# A Nanobody on a Cupin-Domain Protein, One Substitution at a Time

The surface in question is a patch on a cupin domain-containing protein from Eubacteriales. At its center lies an exposed loop that is rich in acidic residues but interrupted by a short nonpolar stretch. Beside the loop, neighboring strands offer small and polar side chains. The binder covering this patch is a nanobody, a single antibody domain that makes contact mainly through three loops, CDR1, CDR2 and CDR3.

Nothing described here has been made or tested in a laboratory; the structures and the effects on binding are all computed predictions.

Target sequence: MEKVYRFNQSEKKLVEKILDDDVAMINHMILNQEDALPEHDSNSNVYLIVVRGAISAQLGDNPAKRYEEGSIINIPGKIKMNISNVDSDQAEFFVVKAPSPRLYK

Starting nanobody sequence: QVQLQESGGGLVQAGGSLRLSCAVSGIIDSNYLMYWYRQAPGKQRELVAIIWSNGAAVYADSAKGRFTISRDNTKNTVYLQMDNLKPEDTAVYYCNAYKDDVRYWGQGTQVTVSS

Co-folded model of the target and the binder:
Amino acid sequence: MEKVYRFNQSEKKLVEKILDDDVAMINHMILNQEDALPEHDSNSNVYLIVVRGAISAQLGDNPAKRYEEGSIINIPGKIKMNISNVDSDQAEFFVVKAPSPRLYK
Amino acid sequence: QVQLQESGGGLVQAGGSLRLSCAVSGIIDSNYLMYWYRQAPGKQRELVAIIWSNGAAVYADSAKGRFTISRDNTKNTVYLQMDNLKPEDTAVYYCNAYKDDVRYWGQGTQVTVSS
């Protein structure tokens, strides 16, 4: 039946994995201004869901673009991602990978 | 013992160009992010650009279109090419490496743009 997961409701920098099963991996991120995540790609398709602030995301070979809260960005598998918070006080977003990347290992 | 050493600063007339370098020692691979910051007299330090180990870059609005960050991982060196310089670009420029939740700072290099 249903499984219930909770994410931390923090006002501080945060990188947390909420779940990772065969269906999906969901991560929750809070970045302070000028924070950047390490470069990353995924074999799985990715949805970035920006819920507060804005992120700058450099995807594949494209110039970095700014995505504000309310954006859902679909990124095909095997596309490099460089994510930062250049100019917002805090950026809060979720990363959904579906199916979970562990299926490709 | 990570060390960062900036170089390439100096005096230049408005409209001119400078190329800053940041040599990194004490990190045995290229797996770190590099930031350039600047601090003008009487102002807070501000972000100029970020570059990832794979060469991807992002810029603050004040730098877009005029500055280019790049890196040569074989030399463990990061560069900031500054073109069409303006008097308001006058500042001490600092490089900052970010690795494993630790930040390492250089001592800075002075850039002065005369009108």

Residues are numbered sequentially along each chain, not by an antibody scheme. In the starting model, the nanobody's Trp52, in CDR2, lies across target residues Ala36, Pro38, Glu39, Asn82, Ile83 and Ser84, and its side chain hydrogen-bonds to the backbone of Leu37. Around it, Leu33 and Tyr35 of CDR1 reach Ala36 and Glu34, while framework residues Tyr37 and Leu47 also meet Glu34. Val58 rests against Ala64 and Val86. One feature looks unfavorable: the binder's Asp61 sits near the target's Asp87, and both are negatively charged.

Each step below changes the best design so far and is compared with it.

## Step 1: N54Q

Asn54 sits in CDR2, facing target residues Glu39 and Asn82. Its backbone hydrogen-bonds to Glu39, against which the residue also packs, and it makes a further hydrogen bond to Asn82. The substitution lengthens the side chain but keeps its amide.

The N54Q variant shows better predicted binding, and it becomes the best design so far. In the new model, Gln54 still packs against Glu39 but loses both hydrogen bonds. Trp52 gains one to Asn82, while neighboring Ser53 gives up its hydrogen bonds to Glu39. On balance the contacts thin out, so they don't explain the gain.

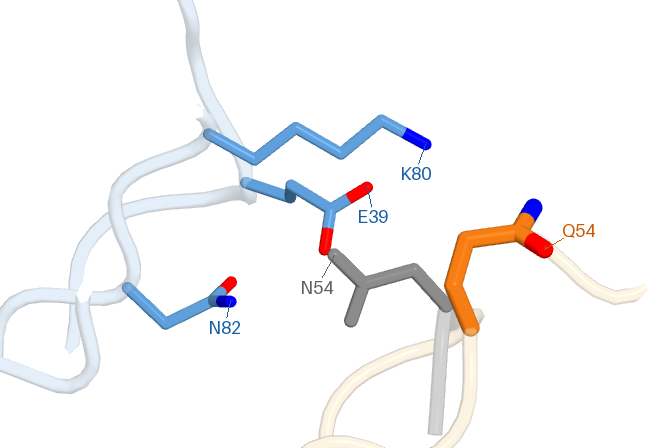
Close-up of N54Q, with the old side chain in gray, the new one in orange and target residues Glu39, Lys80 and Asn82 in blue. Each close-up shows one of several predicted models, with close polar atoms joined by dashes; some don't hold up in repeat predictions, and the text doesn't count them.

## Step 2: L33I, Q54R and A56L

Three substitutions arrive together. In CDR1, Leu33 packs against the target's Ala36. In CDR2, Gln54 lies on Glu39, and Ala56 lies on Gln58.

For the binder carrying L33I, Q54R and A56L, association with the target is predicted to be strongly disfavored relative to the best design so far, which stays in place. The model doesn't settle on a reliable placement for any of the three new side chains. Since they were changed together, this step alone can't say which one does the harm.

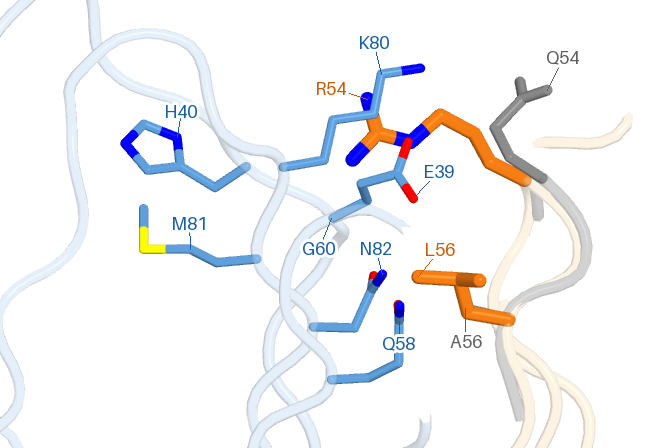
Close-up of Q54R and A56L laid onto the earlier design's pose, with target residues Glu39, His40, Gln58, Gly60, Lys80, Met81 and Asn82.

## Step 3: I28T, L33I and Y98L

Ile28, in CDR1, has no steady contact with the target. Leu33 packs against Ala36, and Tyr98, in CDR3, hydrogen-bonds to the target's Lys13.

Predicted outcome of I28T, L33I and Y98L: together they stabilize the complex with the target, and all three are carried forward. Ile33 keeps the packing on Ala36, as expected of a side chain so similar in size and greasiness. Leu98 trades the hydrogen bond to Lys13 for a light contact with Ala36, and Thr28 still touches nothing steadily. The gain belongs to the group; no single member can claim it. The result also shows that L33I is tolerated in this company, which makes it a less likely culprit in the previous step.

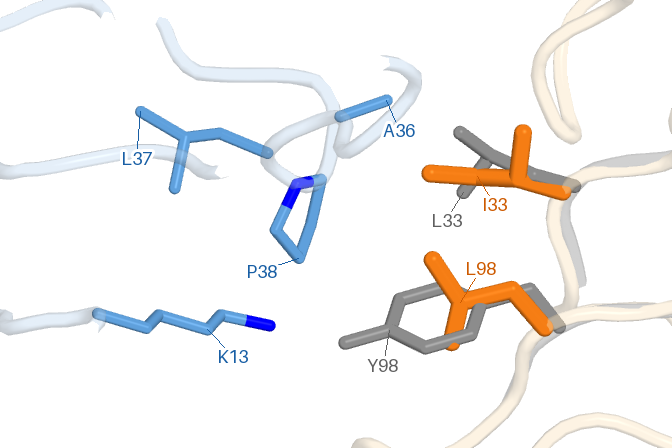
Close-up of L33I and Y98L, with target residues Lys13, Ala36, Leu37 and Pro38.

## Step 4: D101M

Asp101, in CDR3, makes only a slight contact with the target's Lys13, a residue of opposite charge.

D101M, compared with the best design so far, is predicted to reduce affinity for the target by a large margin, so Asp101 stays. Met101 has no steady contact with the target. A likely reason is that a charged side chain has been replaced by a greasy one in a polar setting, though so slight a lost contact hardly accounts for so large a drop.

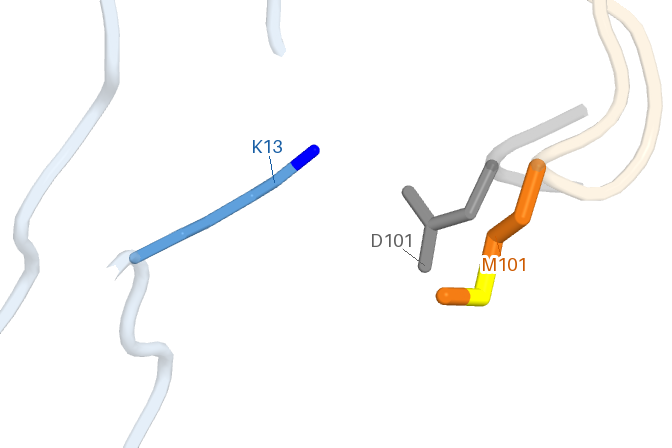
Close-up of D101M, with target residue Lys13.

## Step 5: L98I, D101N and R103Y

All three positions are in CDR3. Leu98 lightly touches Ala36, Asp101 lightly touches Lys13, and the side chain of Arg103 hydrogen-bonds to the backbone of Glu34.

The variant with L98I, D101N and R103Y shows much poorer predicted binding, and the best design so far is unchanged. None of the new side chains has a trustworthy position in the model. Losing the positive charge of Arg103 beside acidic Glu34 and Asp35 may contribute, but the three changes can't be separated.

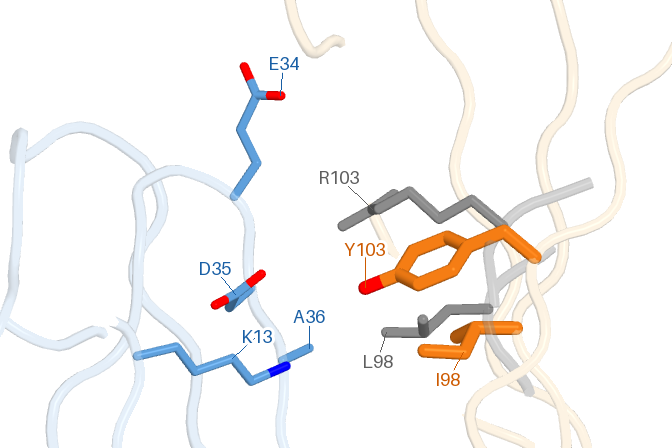
Close-up of R103Y and L98I, with target residues Lys13, Glu34, Asp35 and Ala36.

## Step 6: A56G

Ala56, in CDR2, packs against Gln58 and Asn82 on the target's strands. This substitution removes its only side-chain carbon.

For the binder carrying A56G, association with the target is predicted to be favored over the best design so far, and Gly56 is carried forward. Its contact with Gln58 and Asn82 is now slight, and Trp52 loses its hydrogen bond to Asn82. The model therefore improves while its listed contacts shrink. One possible inference is that this spot has little room for a side chain.

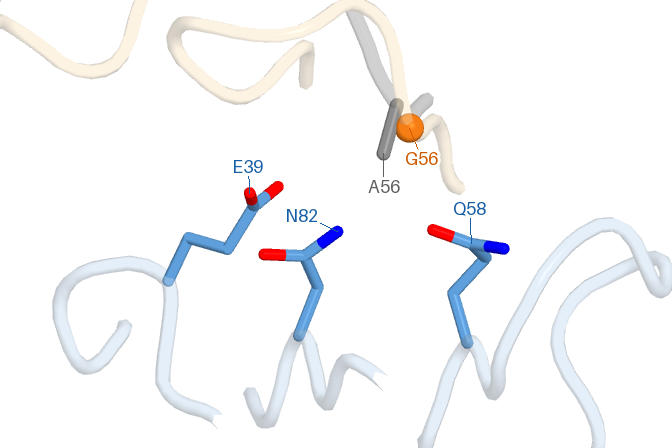
Close-up of A56G, with target residues Glu39, Gln58 and Asn82.

## Step 7: G56M

The same position is changed again, now from glycine, which just grazes Gln58 and Asn82, to a long, flexible, nonpolar side chain.

Predicted outcome of G56M: it strongly destabilizes the complex with the target, so Gly56 remains. Met56 can't be placed with confidence. Its bulk is the likeliest problem, in keeping with the preceding step.

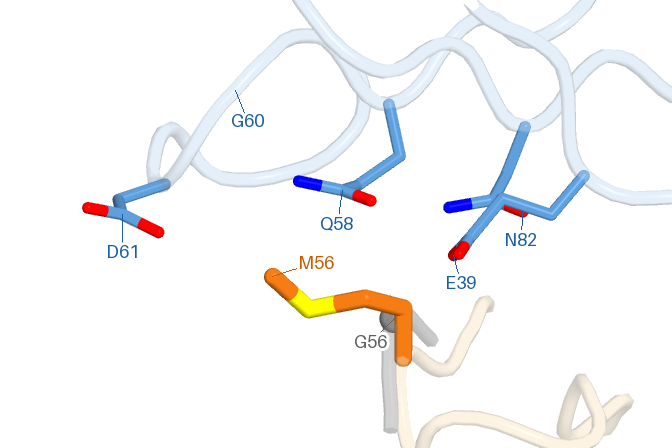
Close-up of G56M, with target residues Glu39, Gln58, Gly60, Asp61 and Asn82.

## Step 8: W52Y, V58W and R103F

Trp52 is the broad aromatic residue of CDR2 described at the outset. Val58, also in CDR2, packs against Ala64 and Val86, and Arg103 hydrogen-bonds to the backbone of Glu34.

W52Y, V58W and R103F, compared with the best design so far, are together predicted to reduce affinity for the target greatly. The best design is kept. The model gives no dependable position for any of the new side chains, and the step disturbs three contacting residues at once, so the cause stays open.

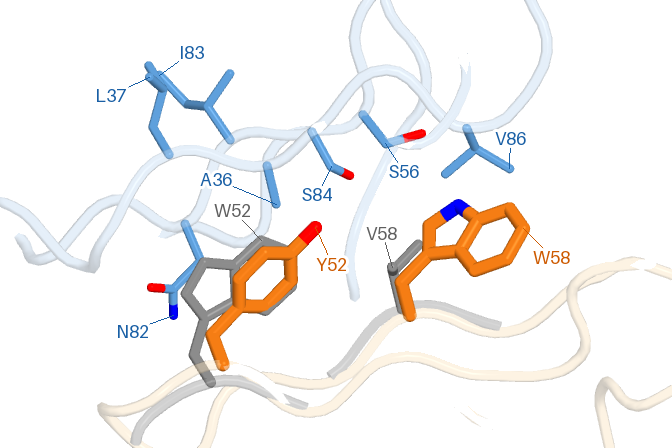
Close-up of W52Y and V58W laid onto the earlier design's pose, with target residues Ala36, Leu37, Ser56, Asn82, Ile83, Ser84 and Val86.

## Step 9: W52Y

Here one member of the previous group is tried alone. Trp52 packs against Ala36, Pro38, Glu39, Asn82, Ile83 and Ser84, and hydrogen-bonds to the backbone of Leu37.

The W52Y variant shows far poorer predicted binding, and Trp52 stays. Tyr52 packs on Gln58, Asn82 and Ser84 and hydrogen-bonds to Ser84, but its contacts with the loop from Ala36 to Glu39 are gone. Val58 also loses Ala64. Arg103 gains a salt bridge with Asp35, which evidently doesn't compensate. Tyrosine is aromatic too, but smaller, and probably can't cover the same surface.

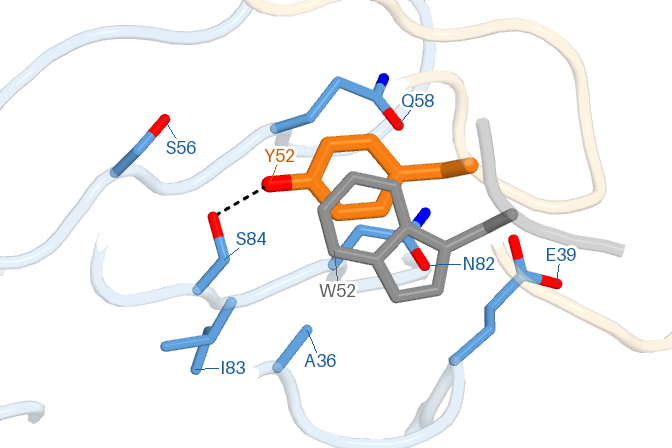
Close-up of W52Y, with target residues Ala36, Glu39, Ser56, Gln58, Asn82, Ile83 and Ser84.

## Step 10: D101E

Asp101 still makes its slight contact with Lys13. The substitution keeps the negative charge and adds length.

For the binder carrying D101E, association with the target is predicted to be on par with the best design so far, so the change is not carried forward. Glu101 has no steady contact with the target. Losing the touch on Lys13 thus seems to cost little when the side chain remains charged, unlike the greasy methionine of step 4.

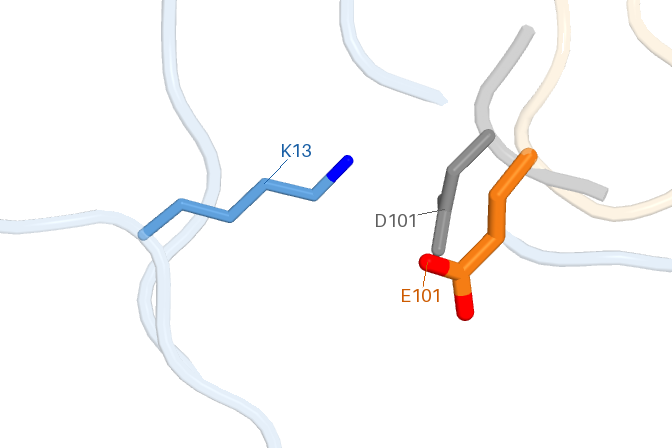
Close-up of D101E, with target residue Lys13.

## Step 11: W52H

Trp52, with its wide packing surface and its hydrogen bond to the backbone of Leu37, is replaced by a smaller, more polar ring.

Predicted outcome of W52H: it strongly destabilizes the complex with the target, and Trp52 is retained. His52 has no reliable placement. A ring alone is apparently not enough; histidine offers less nonpolar surface than tryptophan.

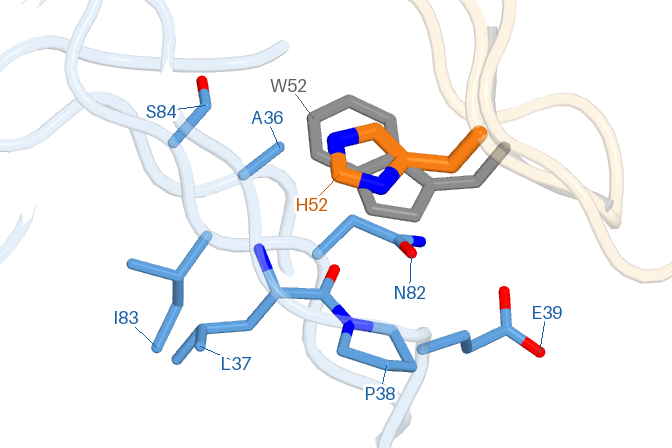
Close-up of W52H, with target residues Ala36, Leu37, Pro38, Glu39, Asn82, Ile83 and Ser84.

## Step 12: Y35R, A57K and D101A

The side chain of Tyr35, in CDR1, hydrogen-bonds to the backbone of Glu34 and Ala36. Ala57, in CDR2, lightly touches Gln58 and Ala64, and Asp101 lightly touches Lys13.

Y35R, A57K and D101A, compared with the best design so far, are together predicted to reduce affinity for the target severely, and none is kept. The model is unsure where all three new side chains go. Tyr35 has the most contact to lose, but the grouping prevents a firm assignment.

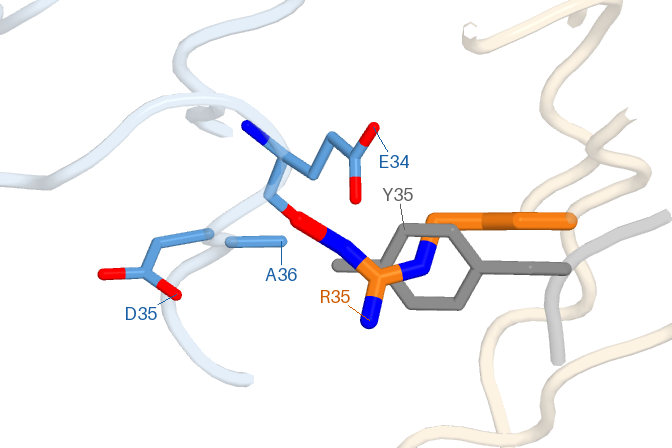
Close-up of Y35R, with target residues Glu34, Asp35 and Ala36.

## Step 13: W52N

Position 52 is tested once more, this time with a short, polar side chain that has no ring.

The W52N variant shows far poorer predicted binding, leaving Trp52 in place. Asn52 has no well-defined position. It is too small and too polar to be expected to replace the broad packing of tryptophan.

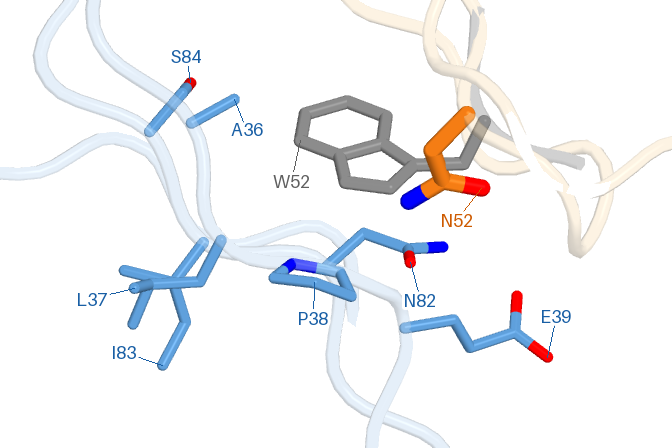
Close-up of W52N laid onto the earlier design's pose, with target residues Ala36, Leu37, Pro38, Glu39, Asn82, Ile83 and Ser84.

## Step 14: G56Y

Gly56, lightly touching Gln58 and Asn82, is replaced by a large aromatic residue.

For the binder carrying G56Y, association with the target is predicted to be heavily disfavored relative to the best design so far, which stands. Tyr56 can't be positioned with confidence. As with methionine, size is the probable obstacle.

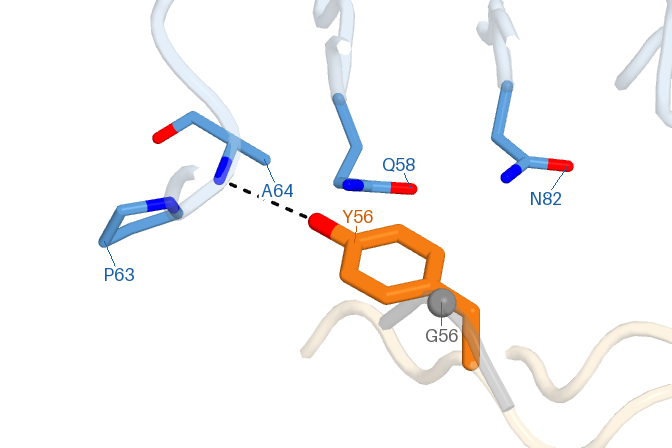
Close-up of G56Y, with target residues Gln58, Pro63, Ala64 and Asn82.

## Step 15: I50L, Q54R and D101R

Ile50, in CDR2, lightly touches Ser84. Gln54 packs against Glu39, and Asp101 lightly touches Lys13.

Predicted outcome of I50L, Q54R and D101R: together they leave the strength of the complex about the same, so the best design so far is not replaced. Arg54 gains visible contacts: salt bridges with Glu39 and Asp41, a backbone hydrogen bond to Glu39, and packing on Glu39 and Lys80. Ser53 also hydrogen-bonds to Glu39, and Val58 packs on Ser56. Leu50 keeps its light touch, while Arg101 has no steady contact. Opposite charges suit Arg54 to this acidic spot, yet no net gain is predicted, and the contacts don't show why.

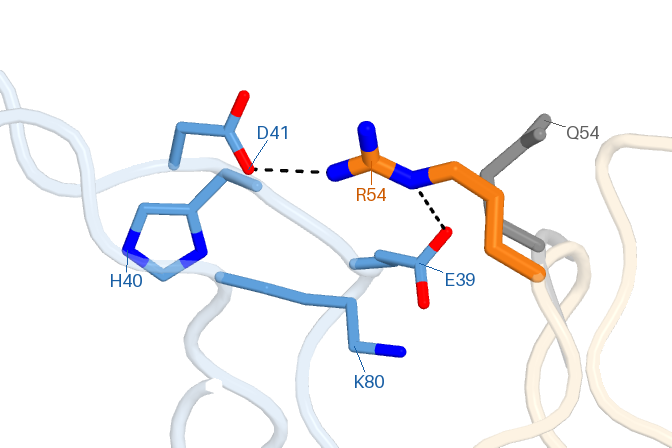
Close-up of Q54R, with target residues Glu39, His40, Asp41 and Lys80.

## Step 16: I33D, W52Y and V58F

Ile33 packs against Ala36, Trp52 spans the loop and strands, and Val58 packs against Ala64 and Val86.

I33D, W52Y and V58F, compared with the best design so far, are together predicted to reduce affinity for the target drastically, and all are dropped. None of the new side chains is confidently placed. W52Y alone already brings a large predicted loss, so this result says little about the other two.

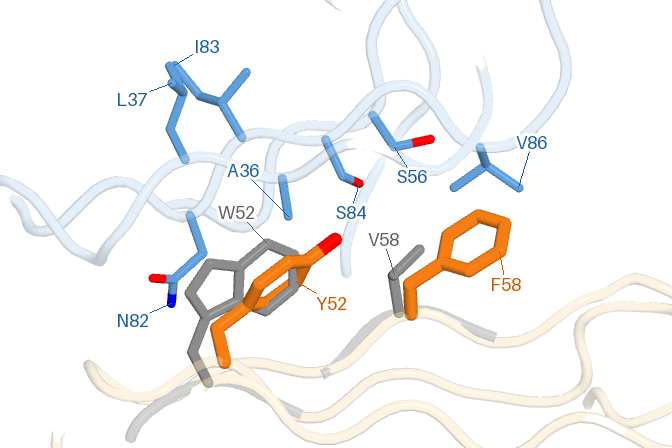
Close-up of W52Y and V58F laid onto the earlier design's pose, with target residues Ala36, Leu37, Ser56, Asn82, Ile83, Ser84 and Val86.

## The Final Design

The overall best is the design reached at step 6. It carries I28T, L33I, N54Q, A56G and Y98L, and its predicted binding is far better than that of the starting nanobody.

Final nanobody sequence: QVQLQESGGGLVQAGGSLRLSCAVSGITDSNYIMYWYRQAPGKQRELVAIIWSQGGAVYADSAKGRFTISRDNTKNTVYLQMDNLKPEDTAVYYCNALKDDVRYWGQGTQVTVSS

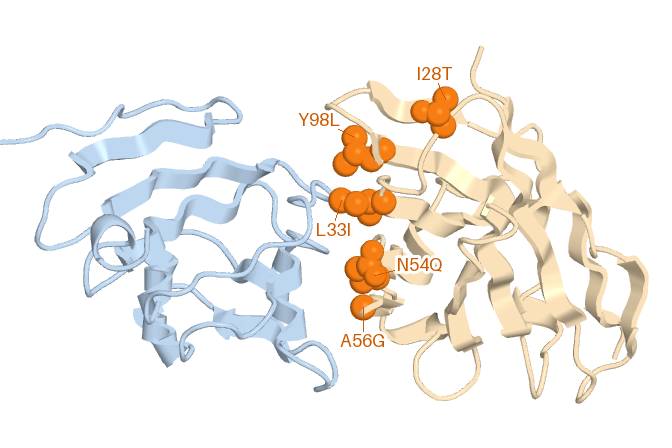
The whole final complex, with the target in pale blue, the binder in pale orange and the side chains that differ from the start as orange spheres.

## What This Target Wants from a Binder

The predictions favor, above all, a tryptophan at position 52, spanning the target's loop from Ala36 to Glu39 and the strand residues Asn82 to Ser84. Tyrosine, histidine and asparagine each bring a large predicted loss there on their own.

Position 56 favors the smallest residue. Glycine is predicted to improve on alanine, while methionine and tyrosine are strongly disfavored; leucine fails too, though only in company. Position 54, facing Glu39, favors glutamine over asparagine. Arginine is tolerated in one group and present in a failed one, so its added salt bridges are no proven advantage.

At position 33, a medium-sized nonpolar side chain suits Ala36. Isoleucine belongs to an improving group, as does leucine at position 98, but neither has been isolated. Position 101 accepts glutamate and, within a group, arginine, whereas methionine is best avoided.

Tyr35 and Arg103, which bond to the target's loop backbone, and Val58, which packs on Ala64 and Val86, are sensible to keep. Their replacements appear only in failed groups, so the evidence is suggestive. Tyr37 and Leu47 contact Glu34 throughout but are never varied, so their importance remains untested even in prediction.

The broader lesson is that counting contacts is not enough: two improving steps lose hydrogen bonds, and one step that adds salt bridges gains nothing. For this target, the predictions favor one broad aromatic anchor, with very little bulk at position 56.